Designing an antibody against an ArnR1-like winged helix protein

How does an antibody grip a surface where acidic, basic and hydrophobic side chains lie close together? Covering the hydrophobic ones can favor binding, but burying a charge without a partner is costly. That problem is posed here by an ArnR1-like winged helix-turn-helix domain-containing protein from TACK group archaea. All structures, and all verdicts on whether binding rises, falls or holds, are computed rather than measured.

Target: MRMGPFERKIGLGAGARRKNRTRIEIAASMLEIAKQGVRKTQLMYMGNLSFELLQKYLESLMKADLIELQQEGNQNVYRTTQKGLQFLRDYQDLQKHAAALASKKSMLEKFLSK

Starting antibody Fv: VH: EVQLVESGGGLIQPGGSLRLSCAASGFDIDDYVMSWVRQAPGKGLEWVSVILFRGSTLYADSVKGRFTISRDNSKNTLYLQMSSLRAEDTAVYYCARTILMGKPYWGQGTMVTVSS VL: DIQMTQSPFTLSASVGDRVTITCRASQSIDNDLNWYQQKPGKAPKLLIYAASNLQSGVPSRFSGSESGTDFTLTISSLQPEDFATYYCQQDYSFPVTFGQGTKVEIK

Folding the sequences together gives this model.
């Protein structure tokens, strides 16, 4: 996909877009996986995370109150909070608007190509 | 550079109270899970307490109800308030960053001796 | 609580020996197992995390492995600076628990 002047102006450049979307995408994936409560090793495998990424993001999400630790017997279980569910709803809304923008751009480009 | 410096240890009689401090530098203490771990003379390591990001705390059964972990983010300092001290609480007390997950950093420890 | 049973409690070895220390968990703990080295009067030093990952700055002669609930720390060729006490520790659940320790002594 080639980035045009418009995409650069609104911050969709490869560098800035990749860095921010990677963090939000990793967070959203972890929150989705943790809806039903998971162990940290399950979160690592299901989220396709290195140990370093797991450590970084789990600590960040717990600090932000998006995931909480619950003890279930002799297990630490990590579960998405109500605030985390709201983060997921907001992320899904963001994806819908991004898809709508991409669709409109494709339609306009078809017009110009004859 | 990450540093953790414990202080406040000493000799105390059974039933007494003592507050340990752990001054952190090189990082913000509220960005990490912080723990206390102790080691009785000639014995192994025993986890004591943890404080999580939003202030939730957990304690080993042996200290529950007698010890309180806390932090003061403005001083970048972790505390362990100990009360109703017993001889079995005699130990070197270590402050640790991120013992639950990842790569912990440890302080050098402070000695608490509980003796008649 | 999850009990961590370490063996042996004491091990005599010579420089150059291959040393193996075993830790058994009382239940499944996934790979949530760390290995520490501790010298007298010093704080513990992390060697291995997540059962088999070598901490930065730790010599490659140290390695960790797992099989079920059994975890192994191996020193492939013991060096003079490796005489110390070694601990395993689970971070699977609270309370966090440690093995009793293995003292590696000069033969």

Numbering is sequential along each chain. Antibody residues are marked VH or VL; unmarked residues are the target's. The baseline is the best design so far, initially the starting antibody.

1. Q: If VL Gln27Glu and Asp30Tyr were made in CDR-L1, would binding suffer?

A: Yes, predicted binding would suffer greatly, and the baseline stays. VL Gln27 hydrogen-bonds to Asn74, and VL Asp30 forms a salt bridge with Arg39. The variant has no reliable pose, perhaps because glutamate lacks the amide donor and tyrosine lacks the charge.

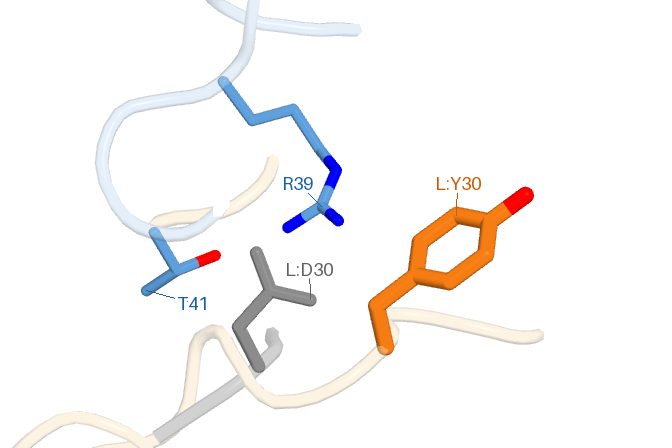
VL Asp30Tyr near Arg39 and Thr41, with the old side chain gray, the new one orange and target residues blue. In every panel, a dashed line is a polar contact in that particular model; the discussion ignores those that don't recur across predictions.

2. Q: How does binding shift, if at all, with VH Asp30Tyr and Leu100Arg plus VL Asn31Gly and Phe94Tyr?

A: The prediction shifts sharply downward, so these are dropped. No dependable complex emerges. The VH Leu100 backbone hydrogen-bonds to Lys40, so arginine there might meet repulsion, while glycine cannot reproduce VL Asn31's side-chain bonding to Thr41.

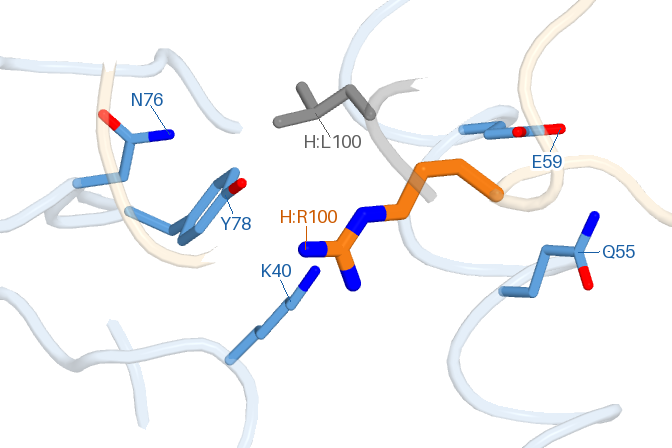
VH Leu100Arg, overlaid on the baseline pose, near Lys40, Asn76 and Tyr78.

3. Q: Suppose someone swapped in VH Leu52Lys, Phe53Gln and Met101Val. Would that be an upgrade?

A: Yes, a predicted upgrade, and the new baseline. In CDR-H2, VH Lys52 reaches Leu69 and hydrogen-bonds to Gln71, where leucine made no lasting contact. In CDR-H3, VH Val101 keeps Leu58 and Glu59, trading Gln55 for the more hydrophobic Met62 and Tyr78. These gains apparently outweigh losing VH Phe53's helix packing and salt bridges to Lys63 and Glu52.

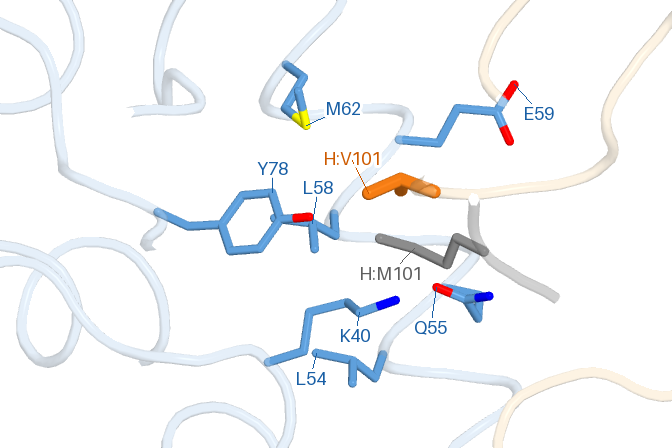
VH Met101Val beside Leu58, Glu59, Met62 and Tyr78.

4. Q: Is the variant with VH Arg54Ala and VL Tyr92Arg and Phe94Leu stronger or weaker than the baseline?

A: Much weaker by prediction, with no trustworthy pose, and it is discarded. Alanine cannot replace VH Arg54's salt bridges to Asp65 and Glu68. In CDR-L3, VL Tyr92 lies against Arg39, where arginine could be repelled, and VL Phe94 covers Leu69, Gln71 and Asn76. Any of these changes could be responsible.

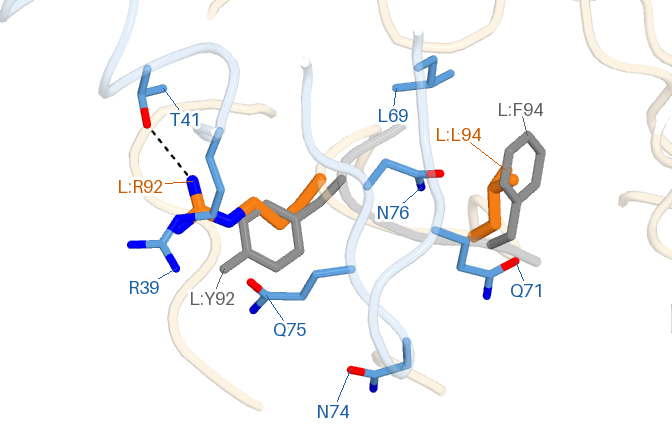
VL Tyr92Arg and Phe94Leu near Arg39, Leu69, Gln75 and Asn76.

5. Q: Are VH Val33Leu and Leu100Trp deleterious to binding?

A: No, they are predicted to be advantageous and join the baseline. VH Leu33 rests on Met62, which valine only grazed. VH Trp100 keeps the backbone bond to Lys40 and adds packing on Leu69. The larger side chains plausibly cover this hydrophobic patch better, although VH Lys52 loses its bond to Gln71.

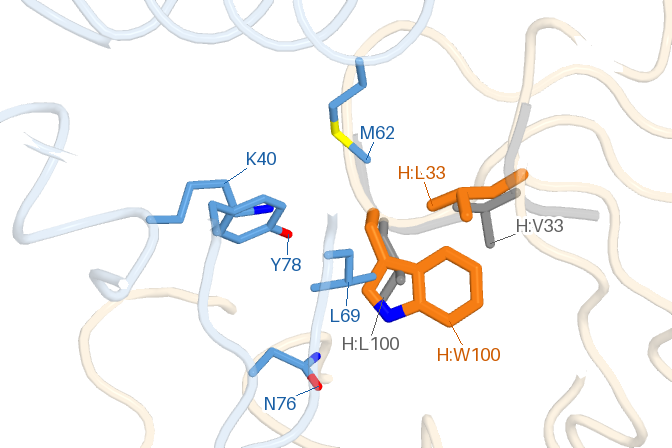
VH Leu100Trp and Val33Leu near Lys40, Met62 and Leu69.

6. Q: How do VH Trp100Leu and VL Tyr92Phe alter the interaction?

A: They leave the modelled interaction about the same, so the baseline stands. VH Leu100 loses Leu69 but retains the backbone bond to Lys40. VL Phe92 loses the hydrogen bond to Gln75 but still lies against Arg39 and Gln75. Unless the effects cancel, neither the indole nor the hydroxyl seems essential.

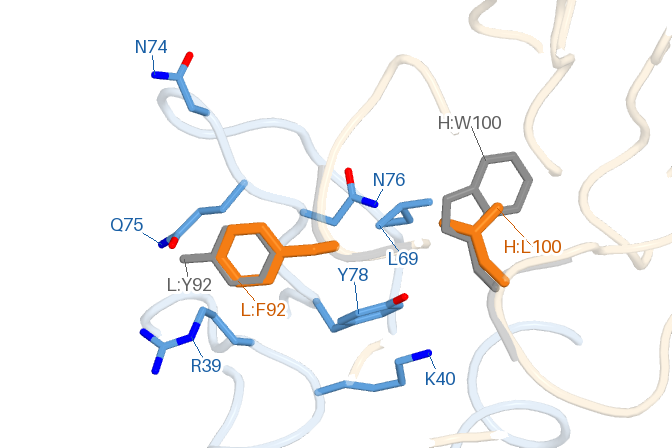
VL Tyr92Phe and VH Trp100Leu near Arg39, Lys40, Leu69 and Gln75.

7. Q: If VH Leu58Pro and VL Tyr49Val were made, would binding suffer?

A: Yes, severely in the prediction, and neither is kept. Framework residue VL 49 moves from Gln55 to Phe51. VH Leu58 only brushed Gln71, but proline may distort CDR-H2: VH Lys52 loses its bond to the Leu69 backbone, and nearby VH Leu33 leaves Met62.

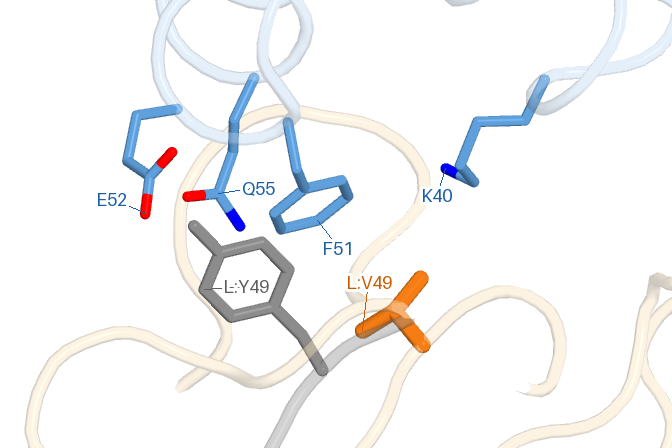
VL Tyr49Val near Phe51 and Gln55.

8. Q: Which way, if any, does binding shift with VH Tyr32Leu, Arg54Leu and Val101Ile plus VL Tyr49Phe?

A: Far downward, as computed, and the baseline remains. VH Ile101 and VL Phe49 keep their predecessors' partners, and VH Leu32 gains some. However, VH Leu54 sits against Asp65 and Glu68 without balancing their charges, and VH Arg97 approaches the like-charged Lys63. Poor electrostatics is the likeliest explanation.

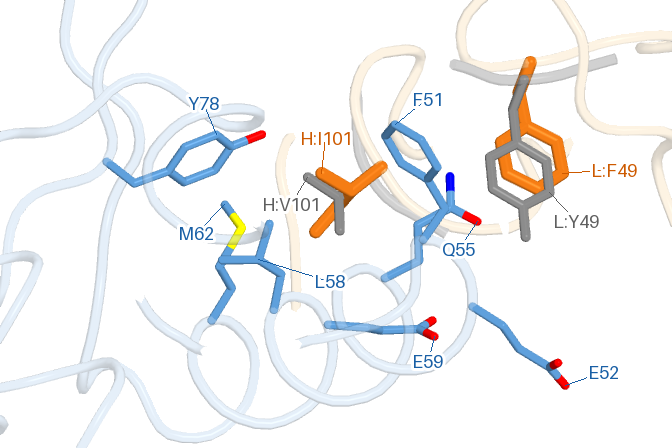
VH Val101Ile and VL Tyr49Phe near Gln55, Leu58, Met62 and Tyr78.

9. Q: Suppose VH Asp31Gln and Leu58Ile were swapped in with VL Asn31Met and Ala50Leu. Would that be an upgrade?

A: Yes, a computed upgrade, and all are carried forward. VL Met31 exchanges a hydrogen bond to Thr41 for packing and stays on Phe51. VL Leu50 touches Lys40 as well as Phe51. VH Gln31 still meets Lys63, and VH Ile58 makes no persistent contact. Nonpolar cover around Phe51 may help, as may a new salt bridge from VH Lys52 to Glu68.

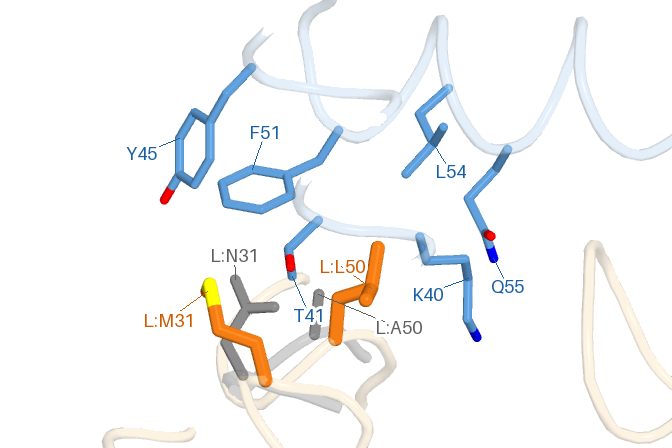
VL Asn31Met and Ala50Leu around Lys40, Thr41 and Phe51.

10. Q: Is the variant with VH Val101Thr and VL Asp32Arg, Tyr49Thr and Asn53Leu a stronger or weaker binder?

A: Far weaker in the model, so it is set aside. Its placement is uncertain, leaving only inference. Threonine brings a hydroxyl to VH Val101's largely hydrophobic site, and reversing the charge of VL Asp32 may repel nearby Lys40.

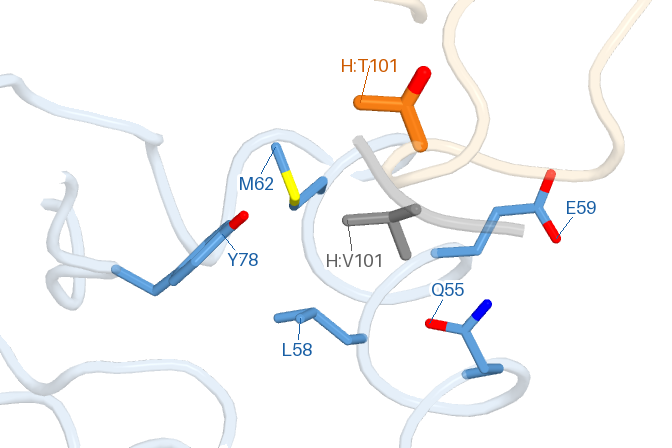
VH Val101Thr, overlaid on the baseline pose, near Leu58, Met62 and Tyr78.

11. Q: Are VL Asp30His, Tyr92Thr and Ser93His deleterious?

A: Yes, strongly so by prediction, and the baseline holds. VL His30 hydrogen-bonds to Arg39, but the salt bridge is gone. VL Thr92 keeps the backbone bond to Asn76 yet loses the ring's packing on Arg39 and Gln75. VL His93 trades a bond to Asn74 for packing. A looser hold on Arg39 probably contributes.

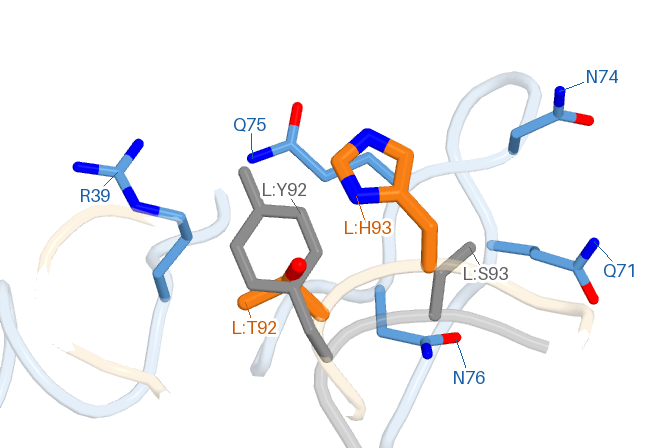
VL Tyr92Thr and Ser93His near Arg39, Asn74, Gln75 and Asn76.

12. Q: What do VL Asp32Trp, Asp91Gln and Ser93His do to the interaction?

A: The predicted interaction is greatly diminished, and none is retained. No convincing pose is found. VL Asp91 forms a salt bridge with Lys40, and VL Asp32 lies close by. Removing both acids while adding a bulky ring may leave that lysine unpaired and crowded.

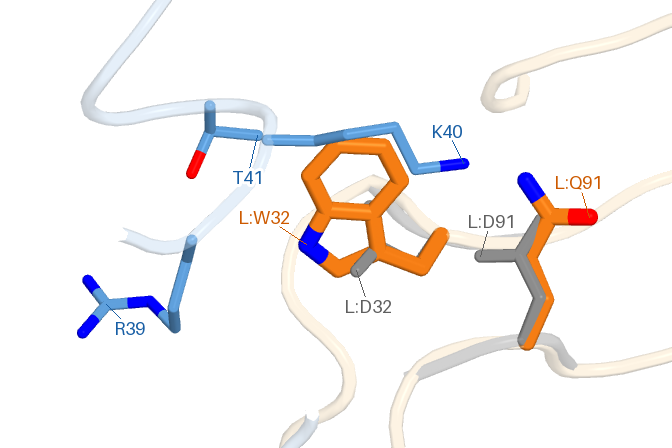
VL Asp32Trp and Asp91Gln, overlaid on the baseline pose, near Arg39, Lys40 and Thr41.

13. Q: If VH Gln31Asp, Arg54Ser and Trp100Tyr were made, would binding suffer?

A: Yes, binding is expected to suffer, and the baseline is unchanged. VH Asp31 and Tyr100 preserve the contacts at their positions. VH Ser54 merely brushes Glu68, making the lost salt bridges the main suspect, though VH Val101 also slips off Tyr78.

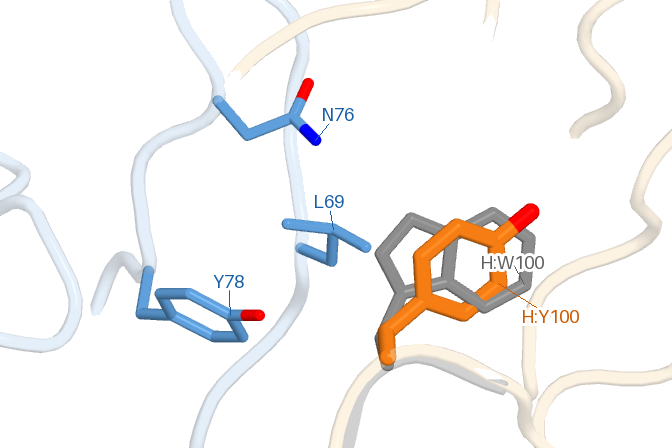
VH Trp100Tyr near Leu69, Asn76 and Tyr78.

14. Q: How does binding shift, if at all, with VH Arg54Ala and Val101Met plus VL Tyr92Pro?

A: It shifts steeply downward in the prediction, so these are not adopted. VH Ala54 loses hold of the acidic pair, and VH Met101 keeps only Met62 from valine's site. VL Pro92 retains the backbone bond to Asn76 but leaves Arg39 and Gln75. The damage may well be shared.

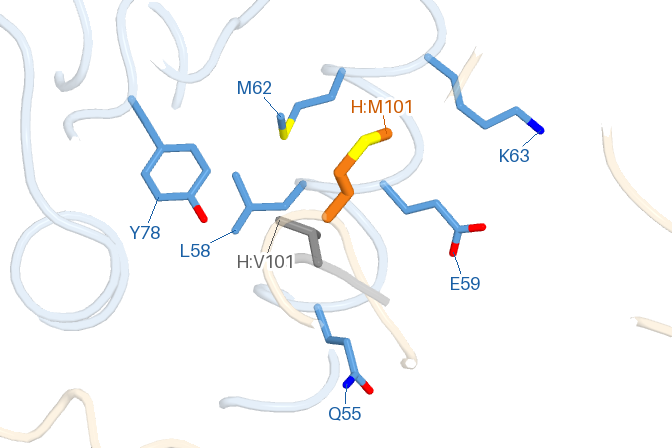
VH Val101Met near Leu58, Glu59, Met62 and Tyr78.

15. Q: Suppose someone swapped in VH Tyr32Asn and Gly102Pro with VL Tyr49Lys and Phe94Tyr. Would that be an upgrade?

A: No, a large predicted downgrade with no credible pose, and the baseline stays. The changes remove the rings against Lys63 and Gln55, may constrain CDR-H3, and add a hydroxyl where VL Phe94 meets Leu69. The contacts cannot single out a cause.

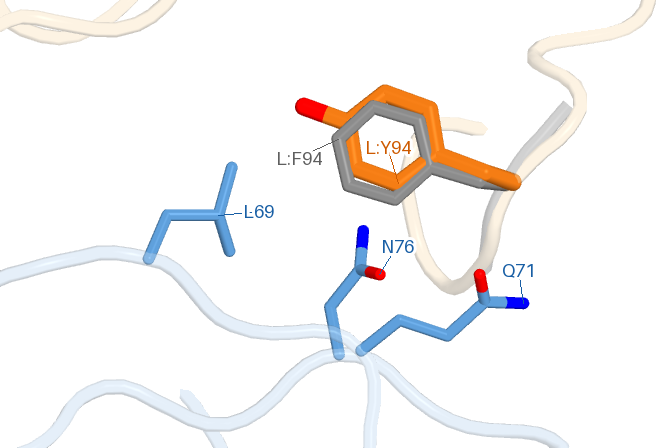
VL Phe94Tyr, overlaid on the baseline pose, near Leu69, Gln71 and Asn76.

The best design comes from trial 9 and includes the changes from trials 3 and 5. It has a confidently modelled interface and is predicted to bind far better than the start.

Final design: VH: EVQLVESGGGLIQPGGSLRLSCAASGFDIDQYLMSWVRQAPGKGLEWVSVIKQRGSTIYADSVKGRFTISRDNSKNTLYLQMSSLRAEDTAVYYCARTIWVGKPYWGQGTMVTVSS VL: DIQMTQSPFTLSASVGDRVTITCRASQSIDMDLNWYQQKPGKAPKLLIYLASNLQSGVPSRFSGSESGTDFTLTISSLQPEDFATYYCQQDYSFPVTFGQGTKVEIK

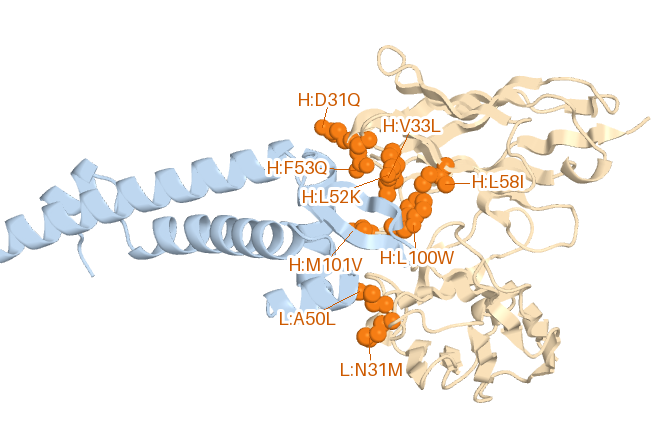
The final complex, with the target pale blue, the antibody pale orange and side chains differing from the start as orange spheres.

What does this target want? Changes always came in groups, so individual preferences are inferred. The predictions favor basic residues at VH 52 and 54, facing Glu68 and Asp65, and acids at VL 30 and 91, facing Arg39 and Lys40. Between them, they favor hydrophobic cover for Leu58, Met62, Leu69 and Tyr78: leucine at VH 33, compact valine at VH 101, tryptophan or possibly leucine at VH 100, and phenylalanine at VL 94. Nonpolar side chains at VL 31 and 50 suit Phe51, and an aromatic ring at VL 92 suits Arg39 and Gln75.

The predictions argue against removing the paired charges, especially VH Arg54, and against placing positive charge near Arg39 or Lys40. Variants that replace VL Tyr49 or introduce proline into the binding loops also fare poorly in the models.